Nanobody edits against a Thermaceae Roadblock/LAMTOR2 domain-containing protein

This site asks a binder to satisfy several kinds of chemistry at once. A helix mixes charged, polar and nonpolar side chains, and beside it a strand and loop offer backbone hydrogen bonds, an aromatic ring and more charge. All structures and binding effects here are computed estimates, untested by experiment.

Target: MREFEAVLSNLVVEVGGLYAAALGGVDGLMIEGFSRAQAVDLESAVAEHAGLLRATRERYAATMSTPAIQEWLAVGDPIVGYVRPVSDEYFLLCVASPEVNLGQLRLKATQAADVLKGVLS

Starting nanobody: QVQLQESGGGLVQPGGSLRLSCAASGSTSNIKFMGWYRQVPGKERELVATINSDGDTNFADSARGRFTISRGNAKNTVYLQMNNLKPEDTAVYYCWSLTGTKYGEETWGQGTQVTVSS

Co-folded model of the target and the binder:
């Protein structure tokens, strides 16, 4: 969908160090994606992160009586992964350089997720 | 293949203005973004401004309010109007384009020097 593509591509271009962004379903399927880095296998990254999100929600529900996950960040080398749920069914995945400004990433990804939620509704 | 050619760089005093232009040629139909990055020696290239195929613009904080980006009538040329230039704007400015596919392809110009010095 052109609206999803526009939100994702604008996000990748706006945030310095952001390699790719995708809208995925918690079922593991990519709805839309954009990458400026050829080495990023975005469909596989979406599938893997959907699995992590499902498992994390299950464990929080079982142990903390609240499955609400608002964001998830893994800081590694050479990759930073960032996940922000858009709804119960969808999430935004961002794949970035370790040198990304995390504050900017979180702010811009939150704004993008809000727009995506509006488009999905 | 996309090819980009910049022009308009030069020496200017603080507070002055310059207009950079960039012409894209070759396989331009899939270009989704055009814009400008800049690089100071020893540092990474940084975003200055972009314009997408819908006309939406984006600016780095350092450029916002002082620079504008626009597109020529043929949509294969972009301009960066730089006003109220400061010494920290001194850099090599690169025209940049990105295709609008799932795996976008970047193209870079050869660069044009902008020097802001009294």
């Amino acid at each position: 969908m052109r609206e999803f593509e526009a939100v994702l591509s604008n996000l990748v271009v706006e945030v310095g160090g952001l390699y790719a962004a995708a809208l995925g379903g918690v079922d593991g399927l990519m709805i839309e994606g954009f990458s400026r880095a050829q080495a990023v296998d975005l469909e596989s990254a979406v599938a893997e992160h959907a699995g992590l999100l499902r498992a994390t929600r299950e464990r929080y529900a079982a142990t903390m009586s609240t499955p609400a996950i608002q964001e998830w960040l893994a800081v590694g080398d050479p990759i930073v992964g960032y996940v922000r749920p858009v709804s119960d069914e969808y999430f935004l995945l961002c794949v970035a350089s370790p040198e990304v400004n995390l504050g900017q990433l979180r702010l811009k990804a939150t704004q993008a997720a809000d727009v995506l939620k509006g488009v999905l509704s | 293949q996309v090819q980009l050619q910049e022009s308009g760089g030069g020496l200017v005093q603080p507070g002055g203005s310059l207009r950079l232009s960039c012409a894209a040629s070759g396989s331009t139909s899939n270009i989704k973004f055009m814009g400008w990055y800049r690089q100071v020696p020893g540092k990474e290239r940084e975003l200055v401004a972009t314009i997408n195929s819908d006309g939406d613009t984006n600016f780095a904080d350092s450029a916002r309010g002082r620079f504008t980006i626009s597109r020529g009538n043929a949509k294969n040329t972009v301009y960066l109007q730089m006003n109220n230039l400061k010494p920290e704007d001194t850099a090599v400015y690169y025209c940049w384009s990105l295709t609008g596919t799932k795996y976008g392809e970047e193209t870079w110009g050869q660069g044009t020097q902008v020097t802001v010095s009294s």

Numbering is sequential along each chain, not by an antibody scheme. Edits are always to the binder and are made on the reference, the best design so far.

1. Does predicted binding drop after T50Y in CDR2 and G100Y in CDR3? Yes, sharply. Binder T50 rests on target V13 and G100 grazes target E5 and F34, but the variant has no reliable placement. The added rings may crowd the interface, though neither can be blamed alone.

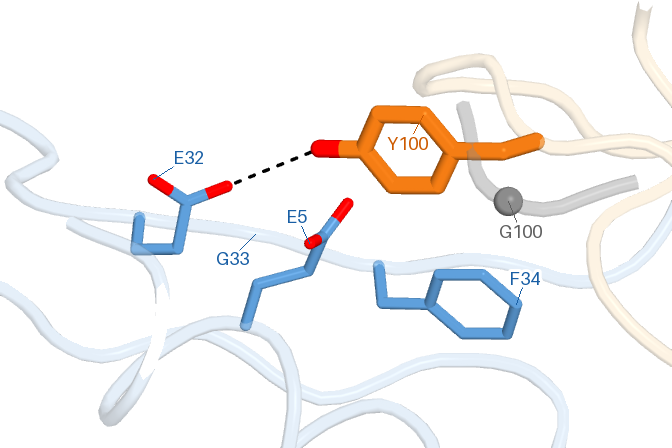
G100Y near target E5, E32, G33 and F34, with the old side chain gray, the new one orange and target residues blue. Throughout, dashed lines are the polar contacts of just the one model drawn; only those that persist from model to model count as bonds in the text.

2. Do T50I, L98V and Y103K leave binding intact? No, they are predicted to impair it severely. The original residues touch target V13, F34 and S35 respectively. The variant does not dock convincingly, so contacts cannot identify the cause.

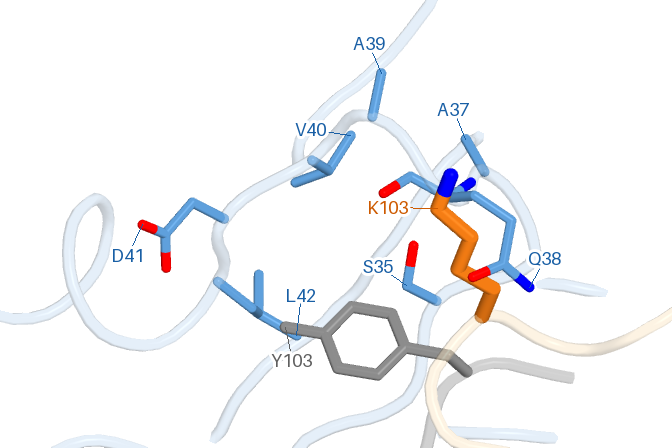
Y103K, laid onto the earlier design's pose, near target S35, A37, Q38 and V40.

3. True or false: W96D and K102N in CDR3 would cost some binding. True, the predicted loss is large, with no dependable pose. Binder W96 covers target V13, while K102 lies against target M30 and forms a salt bridge with E43. Putting a carboxylate beside nonpolar valine is a plausible penalty.

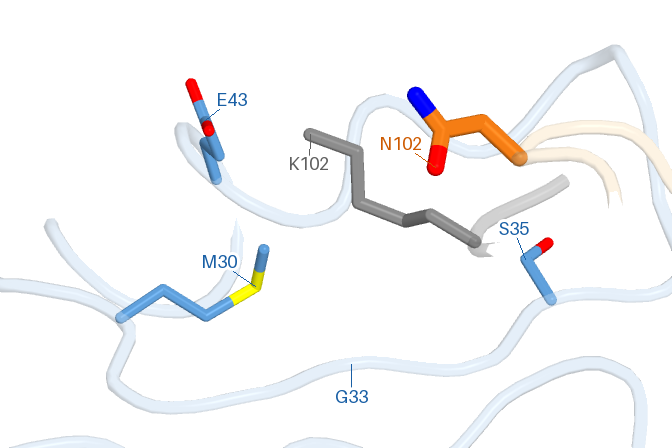
K102N near target M30, G33, S35 and E43.

4. What do K32L in CDR1 and D54Y in CDR2 do to target engagement? They probably strengthen it. Binder K32 only brushes target S9, and D54 has no steady partner. Now L32 lies against target E5 and F34, while Y54 covers target R2 and A6 and hydrogen-bonds to E5. Elsewhere, binder D56 gains a hydrogen bond to target N10, and Y103 to the target V40 backbone. Fuller coverage of the helix probably helps. Both edits enter the reference.

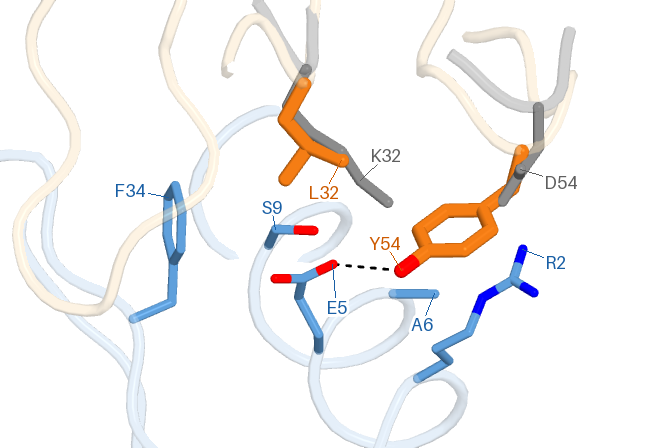
K32L and D54Y near target R2, E5, A6, S9 and F34.

5. Is a variant with T50Y and G104S a tighter or looser binder than the reference? Neither; predicted affinity is about equal. Binder Y50 extends beyond target V13 to N10 and E14, hydrogen-bonding to E14. Binder S104 keeps glycine's backbone pairing with target S35, touches F34 and adds bonds to the S35 and A37 backbone. However, binder K102 loses its backbone bond to target S35 and Y103 its packing there, perhaps cancelling the gains. The reference stays.

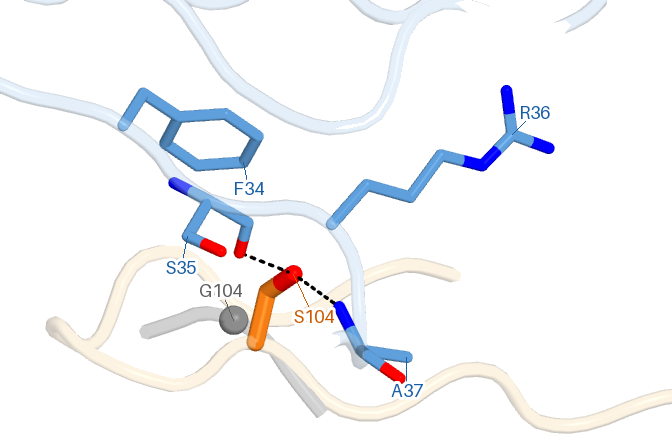
G104S near target F34, S35, R36 and A37.

6. If the binder carried Y54H, L98W and K102L, would binding strengthen? No, it is predicted to weaken greatly, and no credible pose emerges. The edits shrink the ring beside target E5, add bulk at target F34 and remove the charge facing target E43. Any could contribute.

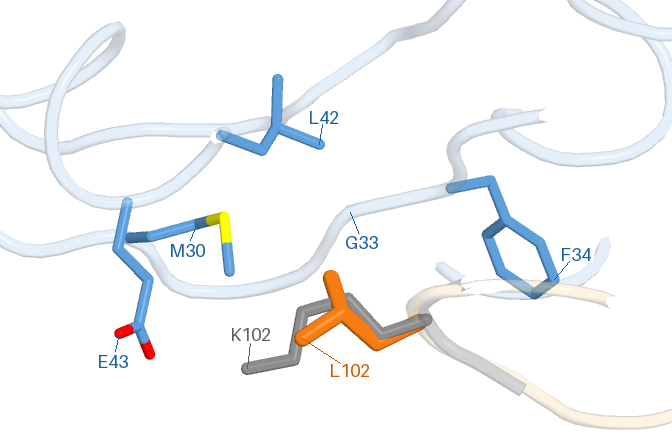
K102L near target M30, G33, F34, L42 and E43.

7. Does predicted binding fall after F33W, L98R and Y103F? Yes, steeply. Binder F33 in CDR1 sits on target S9, N10 and V13, L98 meets target F34, and Y103 bonds to the target V40 backbone. A larger ring, a new charge or a missing hydroxyl could each interfere, but the pose is too uncertain to tell.

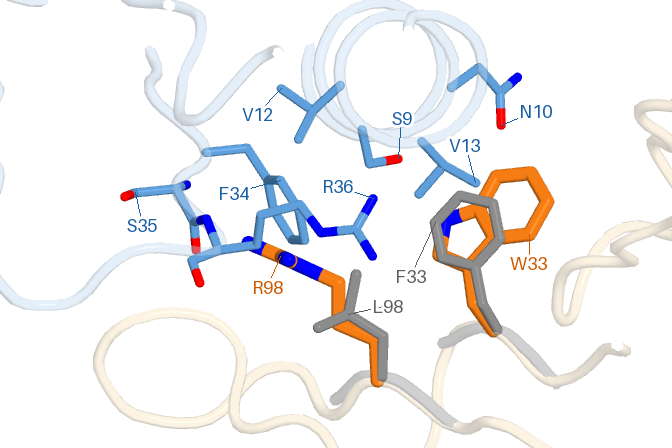
F33W and L98R, laid onto the earlier design's pose, near target S9, N10, V13 and F34.

8. Does binding survive D56L in CDR2 with L98W? No, it is predicted to suffer badly, again without a trustworthy pose. Leucine cannot reproduce binder D56's hydrogen bond to target N10, and tryptophan may be too large beside target F34. Position 98 is a recurring suspect, though never edited alone.

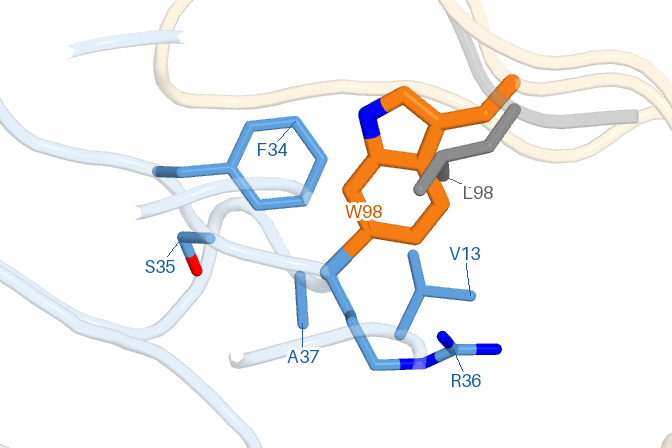
L98W near target V13, F34, S35 and R36.

9. True or false: F33H and K102N would sacrifice binding. False; the model predicts a gain. Binder H33 keeps phenylalanine's contacts and adds a hydrogen bond to target S9, so a polar ring seems to suit this patch. Binder N102 retains backbone pairing with target S35 but gives up M30 and E43. Binder T101 gains a backbone bond to target E5, while Y103 loses its bond to target V40. Both edits carry forward, and the tolerance of K102N points suspicion in trial 3 toward W96D.

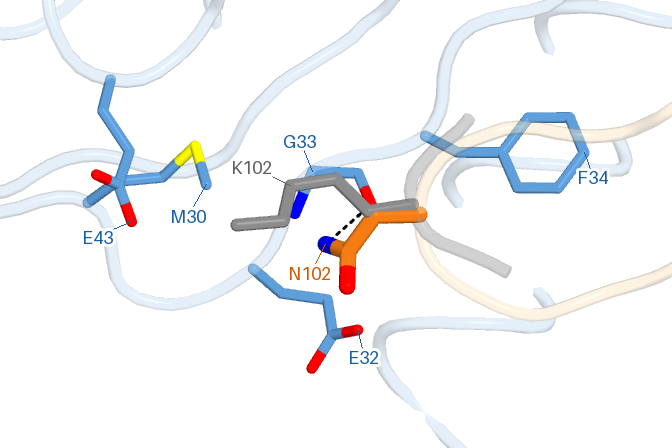
K102N near target M30, G33, F34 and E43.

10. What follows for engagement from D56Q and G104V? It probably becomes much weaker. Binder D56 bonds to target N10, and G104 pairs with the target S35 backbone. The variant's placement is unreliable, leaving the loss unexplained.

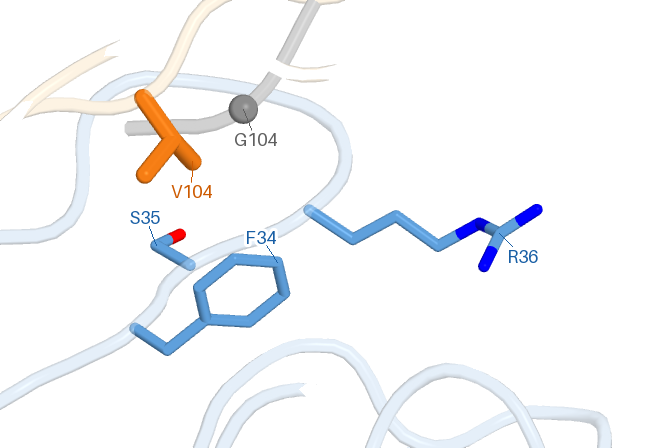
G104V near target F34, S35 and R36.

11. Against the reference, is the Y103V and G104V variant tighter or looser? Far looser, by prediction. Binder V104 keeps the backbone pairing and reaches target R36, but V103 scarcely meets target S35. Binder L32 packs on target F34, while L98 leaves it, D56 loses target N10 and T101 loses target E5. With position 102 already shortened, removing the neighboring ring may leave CDR3 too little support.

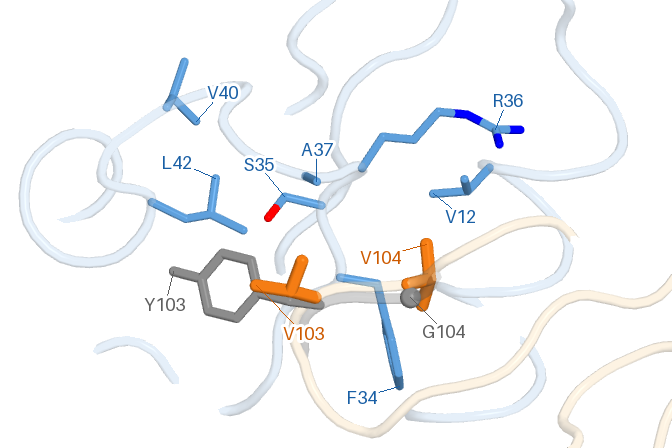
Y103V and G104V near target F34, S35, R36 and V40.

12. With N102R, G104V and E106D in CDR3, would binding get stronger? Yes, it is predicted to. Binder R102 keeps the backbone pairing and recovers the target M30 contact and E43 salt bridge. Binder V104 adds packing on target R36, and D106 preserves glutamate's salt bridge to that arginine. Binder L98, D56 and T101 lose the same contacts as in trial 11, so valine's success seems to depend on its neighbors. All three edits join the reference.

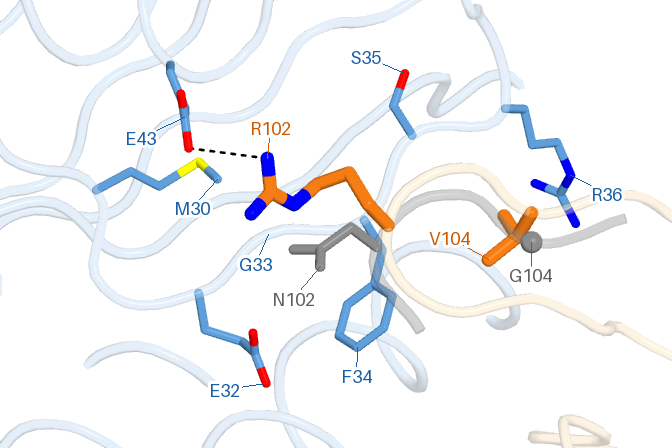
N102R and G104V near target M30, S35, R36 and E43.

13. Does predicted binding decline after D56Q and Y103V? No, it stays about level. Binder Q56 hydrogen-bonds to target N10, which D56 now only skims. Binder V103 surrenders tyrosine's packing on target S35, A37 and Q38. Perhaps R102's contacts make that ring dispensable. Neither edit is kept.

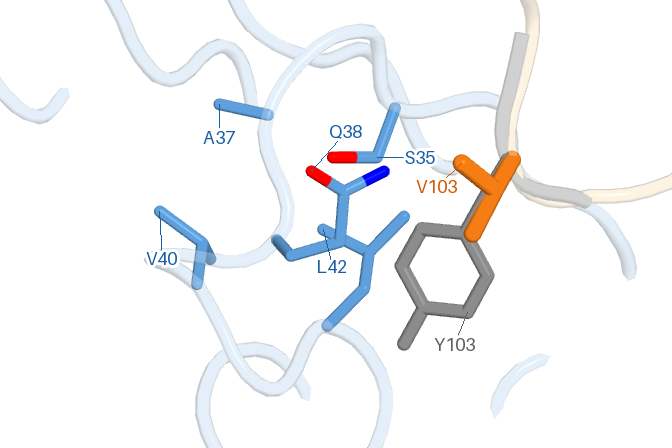
Y103V near target S35, A37, Q38 and V40.

14. Do S53T, Y103V and E105T preserve binding? Yes, it is predicted to be essentially untouched. Binder position 53 in CDR2 grazes target E5 either way, and 105 in CDR3 has no steady contact. Binder V103 again sheds tyrosine's packing, while D56 regains its bond to target N10. The reference stands.

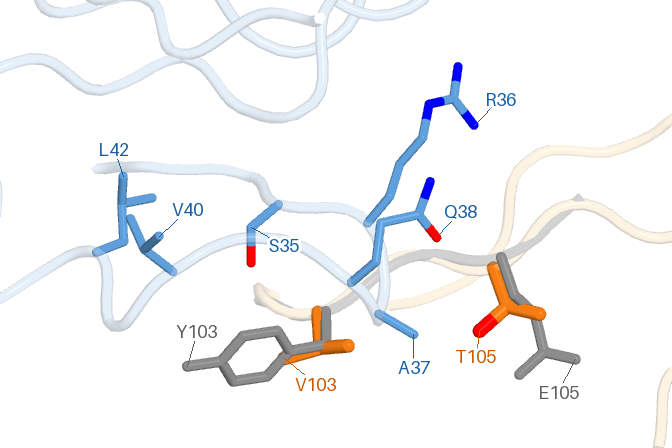
Y103V and E105T near target S35, R36, A37 and Q38.

15. True or false: L32Y and T101R would reduce binding. True, heavily so in the prediction. Binder Y32 keeps target F34 but loses E5, and Y54 also stops packing on target E5. Binder R101 lacks even threonine's faint contact with target G33 and F34. The larger side chains may disturb the fit against the helix.

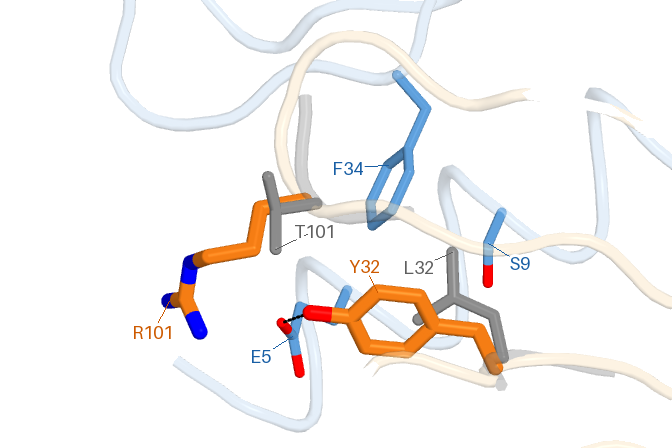
L32Y and T101R near target E5, S9 and F34.

16. What consequence do T101P and R102E have for engagement? It is probably far weaker. Binder P101 packs on target F34, but E102 loses target M30, S35 and E43, plausibly because the glutamates repel. Binder Y54 also trades target E5 for a hydrogen bond to R2, and Y103 slips off target S35.

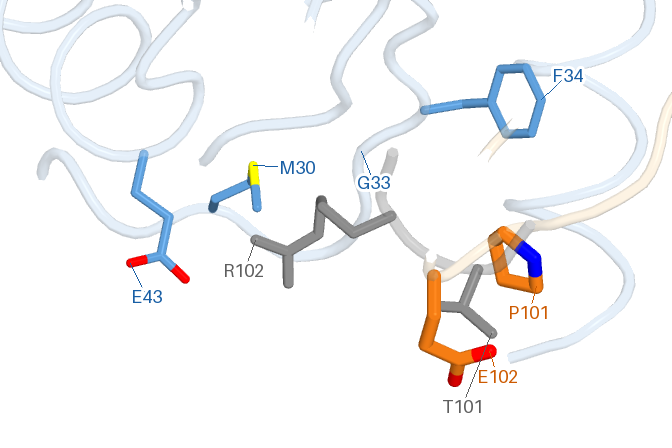
T101P and R102E near target M30, G33, F34 and E43.

17. Is the Y54F and Y103W variant tighter or looser than the reference? It is predicted to be looser. Binder W103 keeps tyrosine's contacts with target S35, A37 and Q38. Binder F54 still covers target R2 and A6 but loses both packing and hydrogen bonding with E5, making the missing hydroxyl the likelier cause.

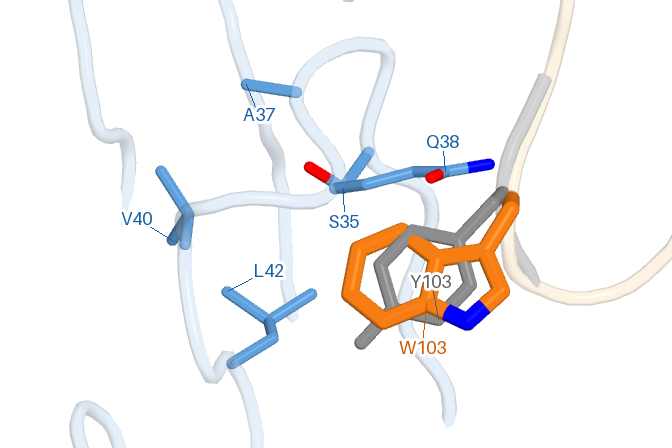
Y103W near target S35, A37, Q38 and V40.

The best design comes from trial 12. It carries K32L, F33H, D54Y, K102R, G104V and E106D, and is predicted to bind far better than the start, with a confidently modeled interface.

Final nanobody: QVQLQESGGGLVQPGGSLRLSCAASGSTSNILHMGWYRQVPGKERELVATINSYGDTNFADSARGRFTISRGNAKNTVYLQMNNLKPEDTAVYYCWSLTGTRYVEDTWGQGTQVTVSS

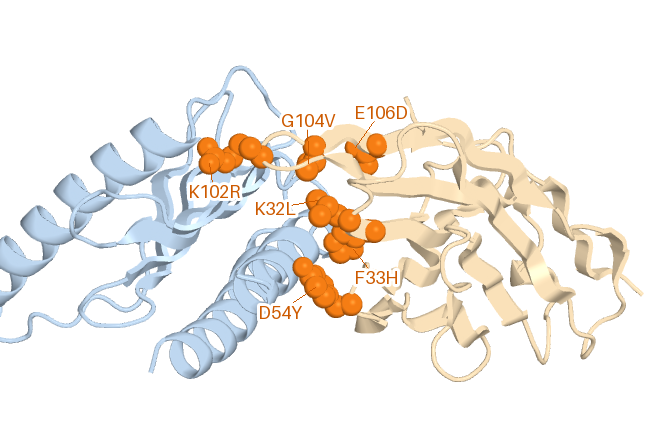
The final complex, with the target pale blue, the binder pale orange and side chains that differ from the start as orange spheres.

Along the target helix, the predictions favor packing combined with hydrogen bonding: binder leucine at 32 against target E5 and F34, histidine at 33 on target S9, and tyrosine at 54 on target E5. Binder T50 and W96 cover target V13, while N52 and N58 meet target N10 and E14.

Along the strand and loop, they favor backbone pairing from binder 102 and 104 to target S35, with complementary charges on either side: a long positive side chain at 102 for target M30 and E43, and an acid at 106 for target R36. Valine at 104 works in the company of R102 and D106, where position 103 also accepts a smaller residue.

The predictions argue against an acid at 96 or 102, losing the hydroxyl at 54, replacing L98, and bulky residues at 32, 100 or 101. These edits all came in combinations, so each warning remains an inference.